The target is a helix-turn-helix domain protein from Pseudomonadaceae: MQVTLKNASELGSLVRLARKAQNIRQDDAAGSIGVSENFLGKVERGSESVQWGKLFQVLDGLGLRLIVDLPDEVHALPDERDV

The starting design is a 94-residue minibinder: MKKLEEALKFFKEKGYDAKIVELEDVELEGKIVKVPGVEVKYKGKTFYYLLDKSDKTFYQMDEKGNTRPVKIEKVSLESVFKMFAWNMKMQASQ

Predicted complex (target, then binder):
Amino acid sequence: MQVTLKNASELGSLVRLARKAQNIRQDDAAGSIGVSENFLGKVERGSESVQWGKLFQVLDGLGLRLIVDLPDEVHALPDERDV
Amino acid sequence: MKKLEEALKFFKEKGYDAKIVELEDVELEGKIVKVPGVEVKYKGKTFYYLLDKSDKTFYQMDEKGNTRPVKIEKVSLESVFKMFAWNMKMQASQ
């Protein structure tokens, strides 16, 4: 299922839901992903000031995909969606 | 080997088709290695969870051979295995 995001708070709520759906503690999830528990907590609370590299680690670790819906004017870019 | 047996048990108790394997010629962190792991078959796809010889890192391998390290020293193995199964299900449902 795809959800359109409006802000960091909406993404943070989905990150928390993905972790809780697996029934995993925040400290274990953070450790498994390779980020601090404090960082994961910031993401889950919707902090707007987080390191992007670690944010993508969190998303990948929890099985979440980010999709950018490109305007037609930008469709000259290489396809990186799949292999 | 004990952590691999725990991984195998976890997947089998969840009803997945899993077995212990040893893969050759696997590239892990820039090195070509022979590495033991758990092979899981799910919805026509094959997934591997490989255990580094230091016994401190699992590697998630997708069907294309891409790997992601998961450090396991200070985390619950049950939580690690739950995340493996979750990720496998998400990738298989594309």

The site on the target has two parts. One runs from Ala18 to Gly34 and mixes nonpolar Ile24 and Ile33 with polar Gln22, Asp28 and Ser32. The other, from Asp60 to Arg65, is a helix end and loop offering a negative charge and backbone groups for hydrogen bonding. The binder meets them with its sixth strand, its second helix and the loop between.

All structures and binding effects described here come from calculation, not from experiment. Each candidate is built on and compared with the template, meaning the best design so far.

## Candidate 1: V75E and W86Y

V75E with W86Y is predicted to be very harmful. In the template, the binder's loop residue Val75 rests against target Gly31, while Trp86 on the helix lies against target Ala21 and Gln22 and hydrogen bonds to the Leu62 backbone. Glutamate adds charge at a packing contact, and tyrosine moves the hydrogen-bond donor. Either could matter, but the candidate has no reliable modelled placement to inspect.

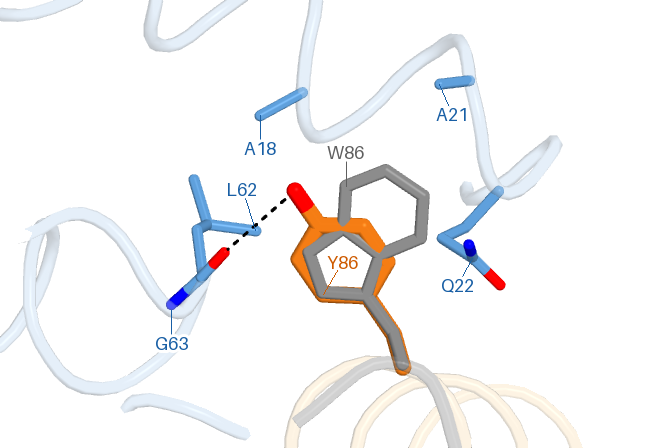
W86Y near target Ala21, Gln22 and Leu62, with the old side chain in gray, the new one in orange and target residues in blue. In every panel, a dashed line is a polar contact in that particular model; a bond that most other predictions lack is treated as absent in the text.

## Candidate 2: R68G and K82I

The calculation strongly disfavors R68G with K82I. The binder's strand residue Arg68 forms a salt bridge with target Asp60, and its helix residue Lys82 touches target Ile24 and bonds to the Asn23 backbone. Neither replacement can supply those polar interactions, which may be why no convincing complex emerges.

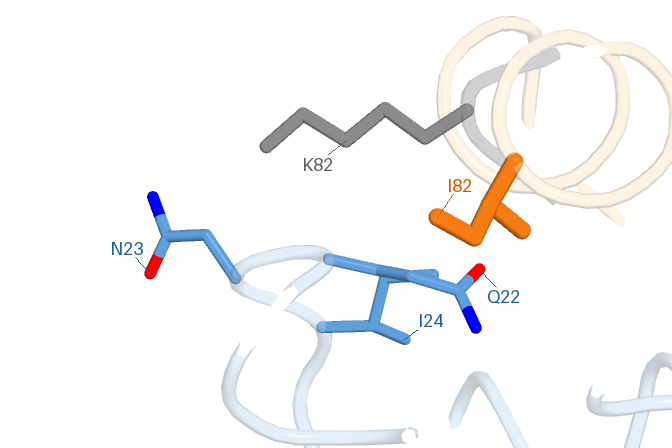
K82I overlaid on the template's pose, beside target Gln22, Asn23 and Ile24.

## Candidate 3: S76D and W86Y

S76D with W86Y comes out far behind in the prediction. The backbone of binder Ser76, in the loop, hydrogen bonds to target Asp28, so aspartate here could bring like charges together. Tyrosine again removes the indole that bonds to target Leu62. With the binding arrangement uncertain, neither explanation can be checked.

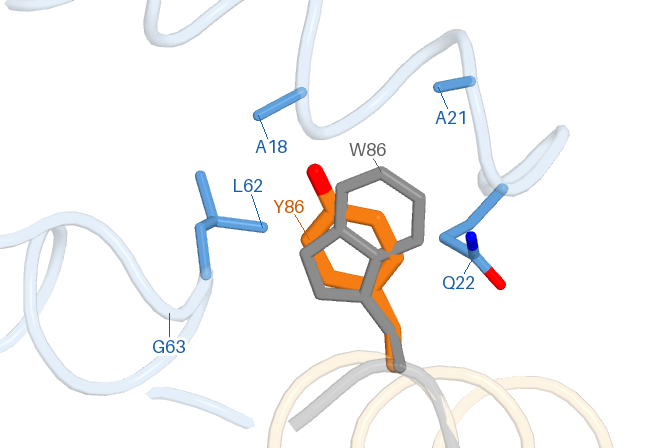
W86Y with target Ala18, Ala21, Gln22, Leu62 and Gly63.

## Candidate 4: V70I and N87G

Together, V70I and N87G are disfavored by the calculation. Binder Val70, on the strand, sits against target Ser32, and binder Asn87, on the helix, bonds to the backbone of target Asp60 and Gly61. The new contacts are unresolved, but glycine has no side chain to make those bonds and tends to loosen helices.

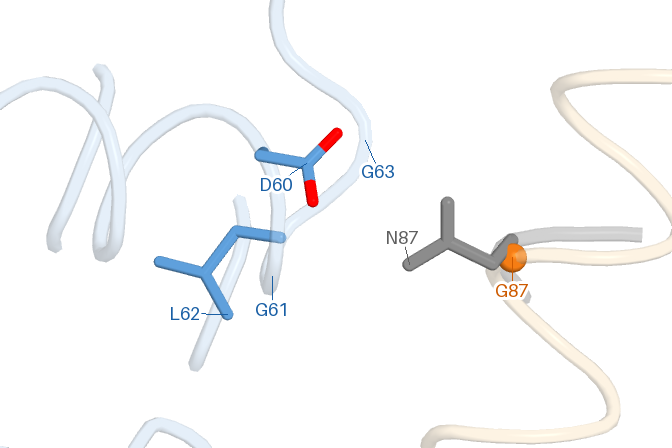
N87G beside the target stretch from Asp60 to Gly63.

## Candidate 5: S76T and K82F

Pairing S76T with K82F is predicted to do considerable harm, and leaves no dependable pose. Threonine's branch might disturb the loop that reaches target Asp28. Phenylalanine could in principle cover target Ile24, but it cannot replace lysine's hydrogen bond to Asn23.

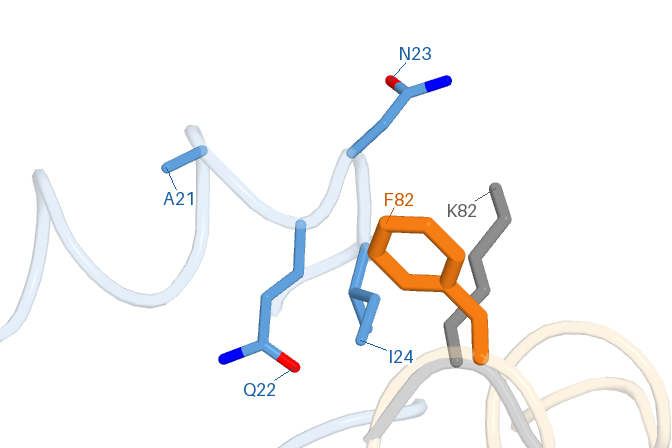
K82F placed on the template's pose, near target Ala21 through Ile24.

## Candidate 6: V75A and N87S

V75A and N87S put this candidate far behind in the prediction. Both shorten a binder side chain: alanine offers less surface to target Gly31, and serine may fall short of the Asp60 and Gly61 backbone. That reading rests on the old contacts, since the new placement is unreliable.

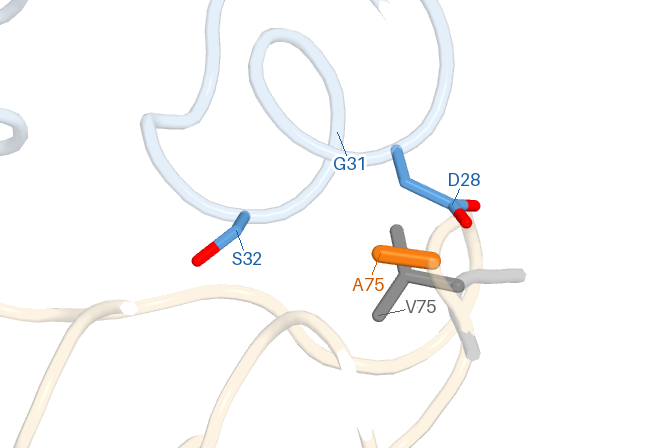
V75A near target Asp28, Gly31 and Ser32.

## Candidate 7: K82H and M83F

K82H with M83F is heavily disfavored by the calculation. The binder's helix residue Met83 nestles among target Ile24, Ser32, Ile33 and Gly61, spanning both parts of the site. A rigid ring may fit there less well than a flexible chain, and histidine lacks lysine's reach. The model settles on no clear complex.

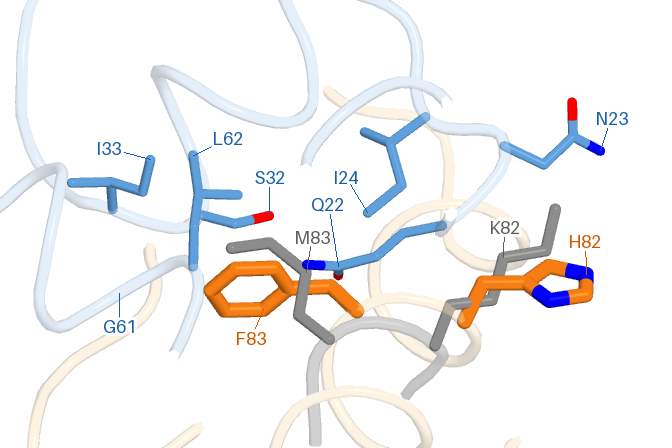
M83F and K82H among target Asn23, Ile24, Ser32, Ile33 and Gly61.

## Candidate 8: M83E and M90T

The prediction finds M83E with M90T very harmful. Binder Met90, farther along the helix, only grazes target Gly63, so suspicion falls on the charge introduced beside target Ile24 and Ile33. Burying a carboxylate is usually costly, though there is no trustworthy structure to confirm that cause.

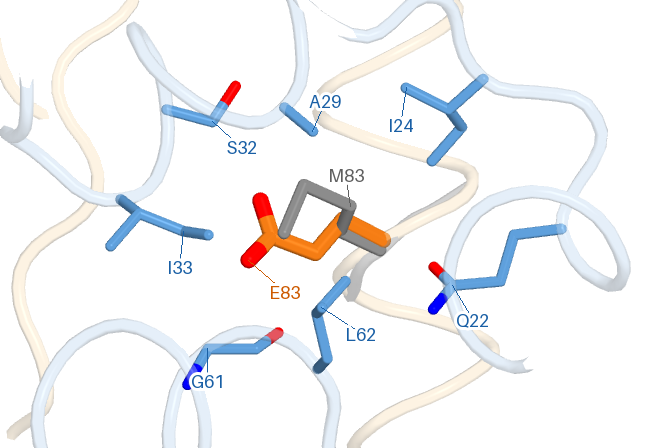
M83E superimposed on the template's pose, with target Ile24, Ala29, Ile33 and Leu62.

## Candidate 9: K71R and K82E

K71R with K82E comes out behind in the prediction, its placement uncertain. Binder Lys71, on the strand, merely brushes target Gly31 and Ser32, and arginine preserves its charge. Glutamate at 82 is the likelier problem, because it cannot donate a hydrogen bond to the target's Asn23 backbone.

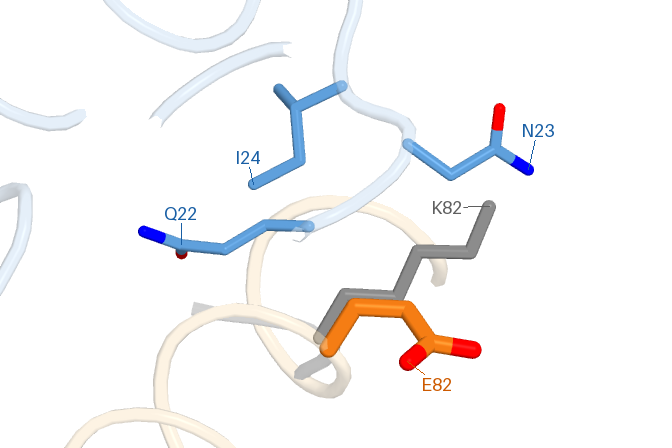
K82E next to target Gln22, Asn23 and Ile24.

## Candidate 10: V70I and Q91L

The calculation disfavors V70I with Q91L. Isoleucine adds a little bulk against target Ser32, while binder Gln91, late in the helix, has no lasting target contact to lose. No reliable pose results, and the old contacts do not explain why.

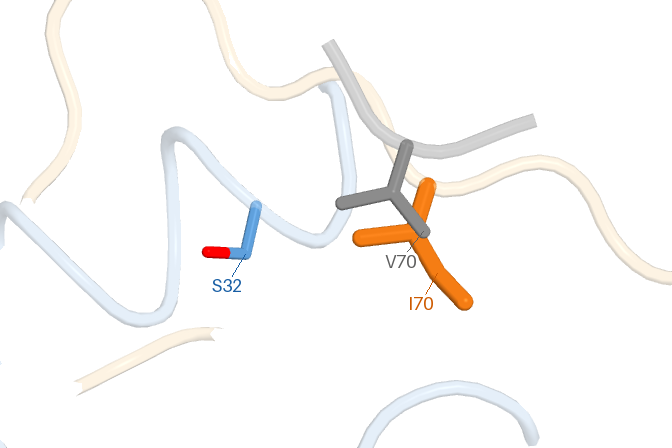
V70I beside target Ser32.

## Candidate 11: V75R and W86Y

V75R with W86Y is predicted to be severely harmful. A long, charged side chain replaces the compact valine at target Gly31, and the complex is again poorly defined. Both charges at 75 have now fared badly, but each came with Tyr86, which could account for both results.

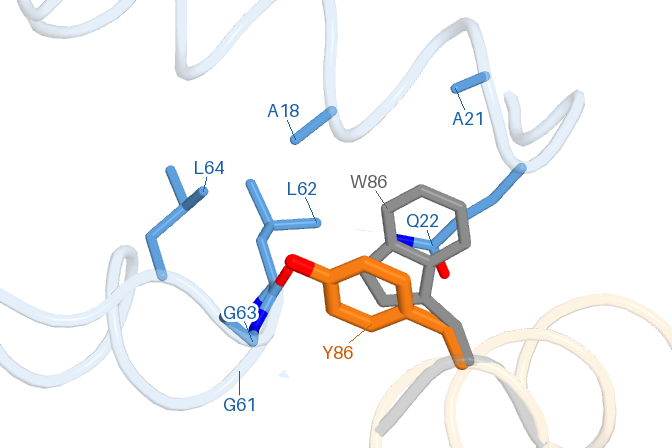
W86Y mapped onto the template's pose, near target Ala21, Gln22 and Gly61 through Leu64.

## Candidate 12: M83L and N87L

M83L with N87L falls far behind in the prediction and yields no credible arrangement. Leucine keeps position 83 nonpolar, though its branch may sit poorly near target Ile24 and Ile33. At 87 it removes the amide that bonds to the target backbone. The starting design is still the template.

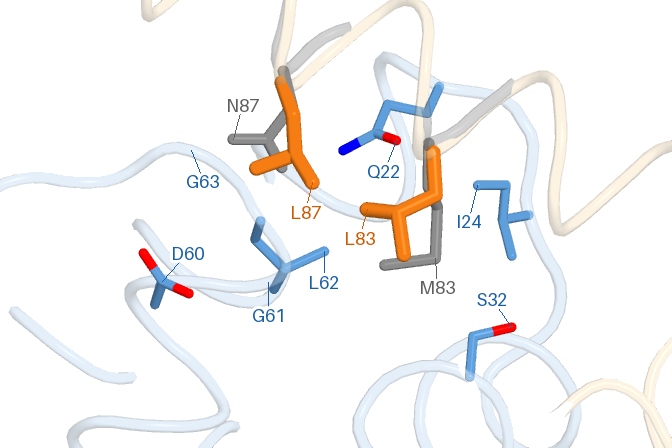
M83L and N87L overlaid on the template's pose, with target Ile24, Ser32, Asp60 and Gly61.

## Candidate 13: T67I and V70R

T67I with V70R is predicted to be helpful. Where Val70 leaned on target Ser32, Arg70 forms a salt bridge with target Asp60, joining binder Arg68, which now also packs against that aspartate. Target Ser32 gains a backbone-to-backbone hydrogen bond with binder Lys71 and contact with binder Val75.

Strand position 67 has no persistent target contact before or after. The added charge pairing is therefore the likelier source of the gain, although the changes are not tested separately. Both are carried into the new template.

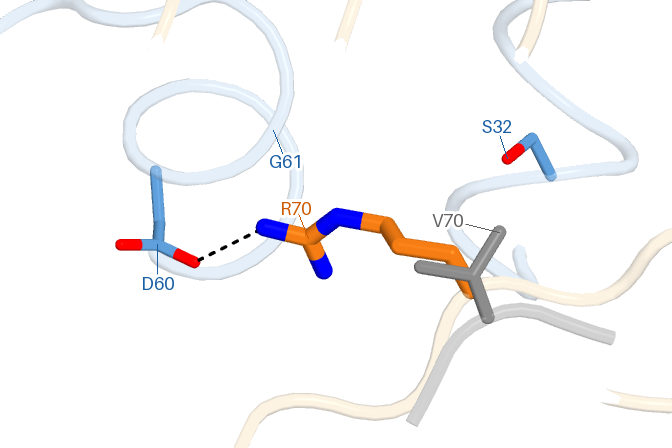
V70R with target Ser32, Asp60 and Gly61.

## Candidate 14: W86F and M90F

W86F with M90F is strongly disfavored by the calculation. Binder Phe86 touches target Gln22 and Leu62 but lacks tryptophan's bond to the Leu62 backbone. Phe90 keeps methionine's contact with target Gly63 and adds Arg65. Elsewhere, binder Val75 leaves target Ser32, and binder Asn87 switches its backbone partner from Gly61 to Asp60. The new packing apparently cannot make up for what is lost.

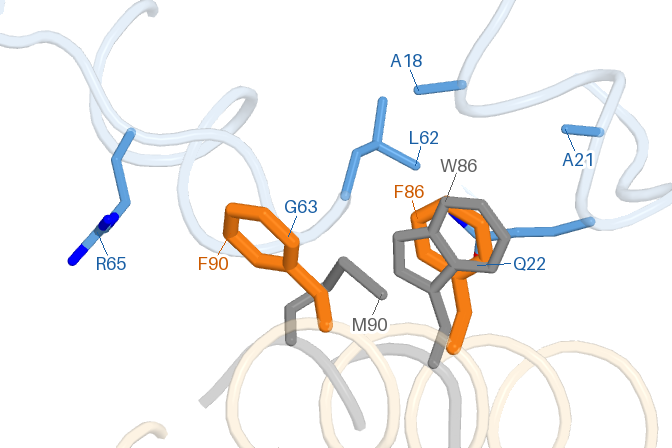
W86F and M90F near target Gln22, Leu62, Gly63 and Arg65.

## Candidate 15: W86F and N87H

Combining W86F with N87H is predicted to be very harmful. Binder Phe86 lies against target Ala18, Gln22 and Leu62, and binder His87 against target Gly63, but the old hydrogen bonds to the Leu62 and Gly61 backbone are gone. Binder Met83 gains target Ala29, while binder Val75 and Ser79 lose target Ser32 and Ile24, respectively. The result suggests that this stretch of target backbone needs polar partners.

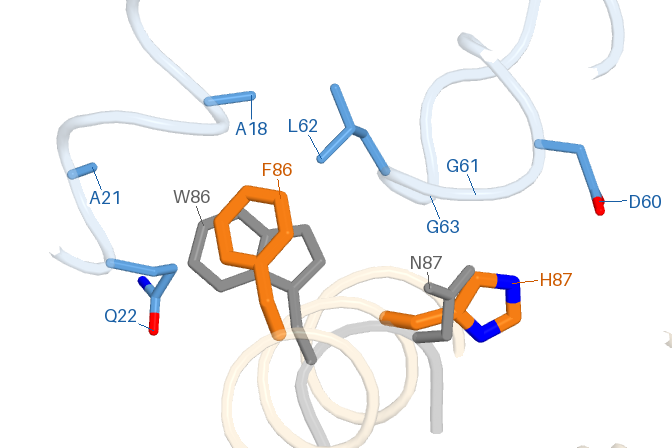
W86F and N87H beside target Ala18, Gln22 and Asp60 through Gly63.

## Candidate 16: V75K and W86D

V75K with W86D trails the template by a wide margin in the prediction, with no dependable pose. Lysine brings charge where binder Val75 fits against target Asp28, Gly31 and Ser32. Aspartate is much shorter than tryptophan and has no side-chain donor for the target's Leu62 backbone.

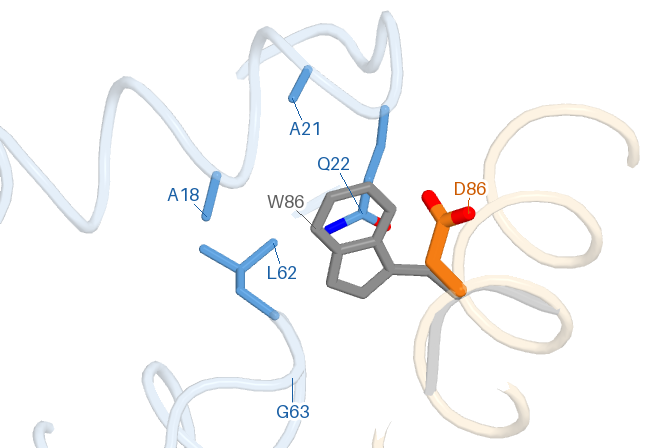
W86D set onto the template's pose, near target Ala21, Gln22 and Leu62.

## Candidate 17: R68K and V75I

R68K with V75I is disfavored by the calculation. Binder Lys68 retains the salt bridge to target Asp60 but loses arginine's packing there, and Ile75 touches the same residues as valine. Target Gly63 gains a backbone bond with binder Asn87 and loses contact with binder Met90. The reduced packing may explain the setback, but so much is preserved that the cause is unclear.

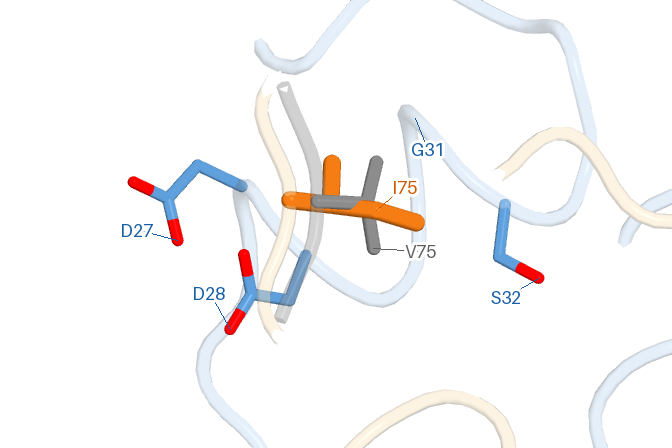
V75I with target Asp27, Asp28, Gly31 and Ser32.

## Candidate 18: V75M and W86Y

V75M with W86Y comes out far behind in the prediction and cannot be placed with confidence. Methionine keeps the binder loop nonpolar near target Gly31, so added charge is not the issue here. Tyr86 has now fared badly with several different partners, which implicates it without isolating it.

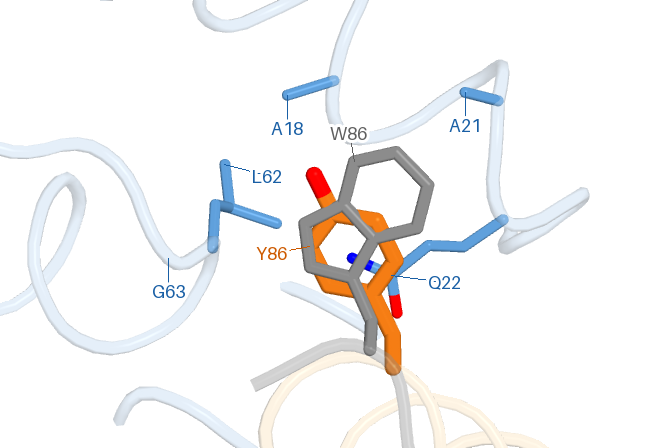
W86Y alongside target Ala18, Ala21, Gln22 and Leu62.

## Candidate 19: W86Q and Q91Y

W86Q with Q91Y is favored by the calculation. Binder Gln86 gives up target Ala21 but keeps the Gln22 packing and the Leu62 backbone bond, and adds hydrogen bonds to Gln22 and the Ala18 backbone. Its flexible amide both donates and accepts, which seems to suit these polar groups. Binder Tyr91 hydrogen bonds to target Asp60, whereas Gln91 had no stable partner.

Nearby, binder Lys82 shifts its bond from the backbone of target Asn23 to that of Gln22 and packs there too. Binder Met83 gains target Ala29, while binder Val75 and Ser79 lose target Ser32 and Ile24, respectively. Either change could drive the gain, and both are kept.

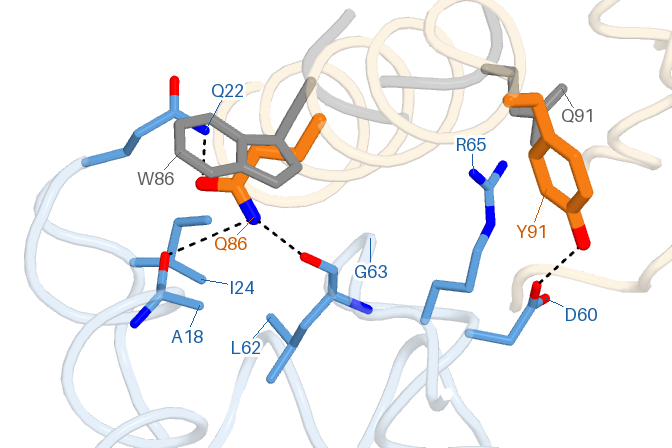
W86Q and Q91Y with target Ala18, Gln22, Asp60 and Leu62.

## The resulting design

Candidate 19 is the best overall, far ahead of the start in the prediction, and carries T67I, V70R, W86Q and Q91Y: MKKLEEALKFFKEKGYDAKIVELEDVELEGKIVKVPGVEVKYKGKTFYYLLDKSDKTFYQMDEKGNIRPRKIEKVSLESVFKMFAQNMKMYASQ

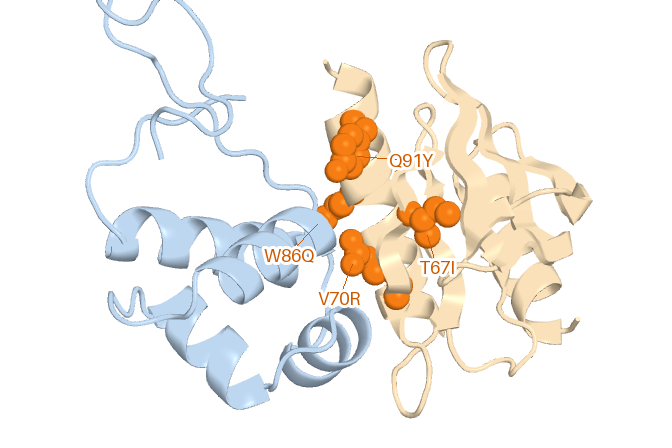
The whole final complex, with the target in pale blue, the binder in pale orange and the side chains changed by T67I, V70R, W86Q and Q91Y as orange spheres.

Because the changes come in pairs, preferences at single positions are inferences. The predictions favor surrounding target Asp60 with complementary partners: arginines at binder positions 68 and 70, and hydrogen-bonding Asn87 and Tyr91. At 86 they favor a side-chain NH that reaches the target's Leu62 backbone, as tryptophan and glutamine provide, with glutamine also engaging target Ala18 and Gln22.

For packing, they favor flexible, nonpolar Met83 against target Ile24, Ala29 and Ile33, compact Val75 at target Gly31, and Met90 along target Gly63 to Arg65. Binder Ser76 and Ser79 hydrogen bond to target Asp28, and Lys82 supplies a long donor for the target backbone near Gln22.

What the predictions suggest avoiding is tyrosine, phenylalanine or aspartate at 86, charge, branching or a ring at 83, and replacing Arg68, Lys82 or Asn87. Above all, they disfavor trading hydrogen bonds to this target's backbone for nonpolar contact.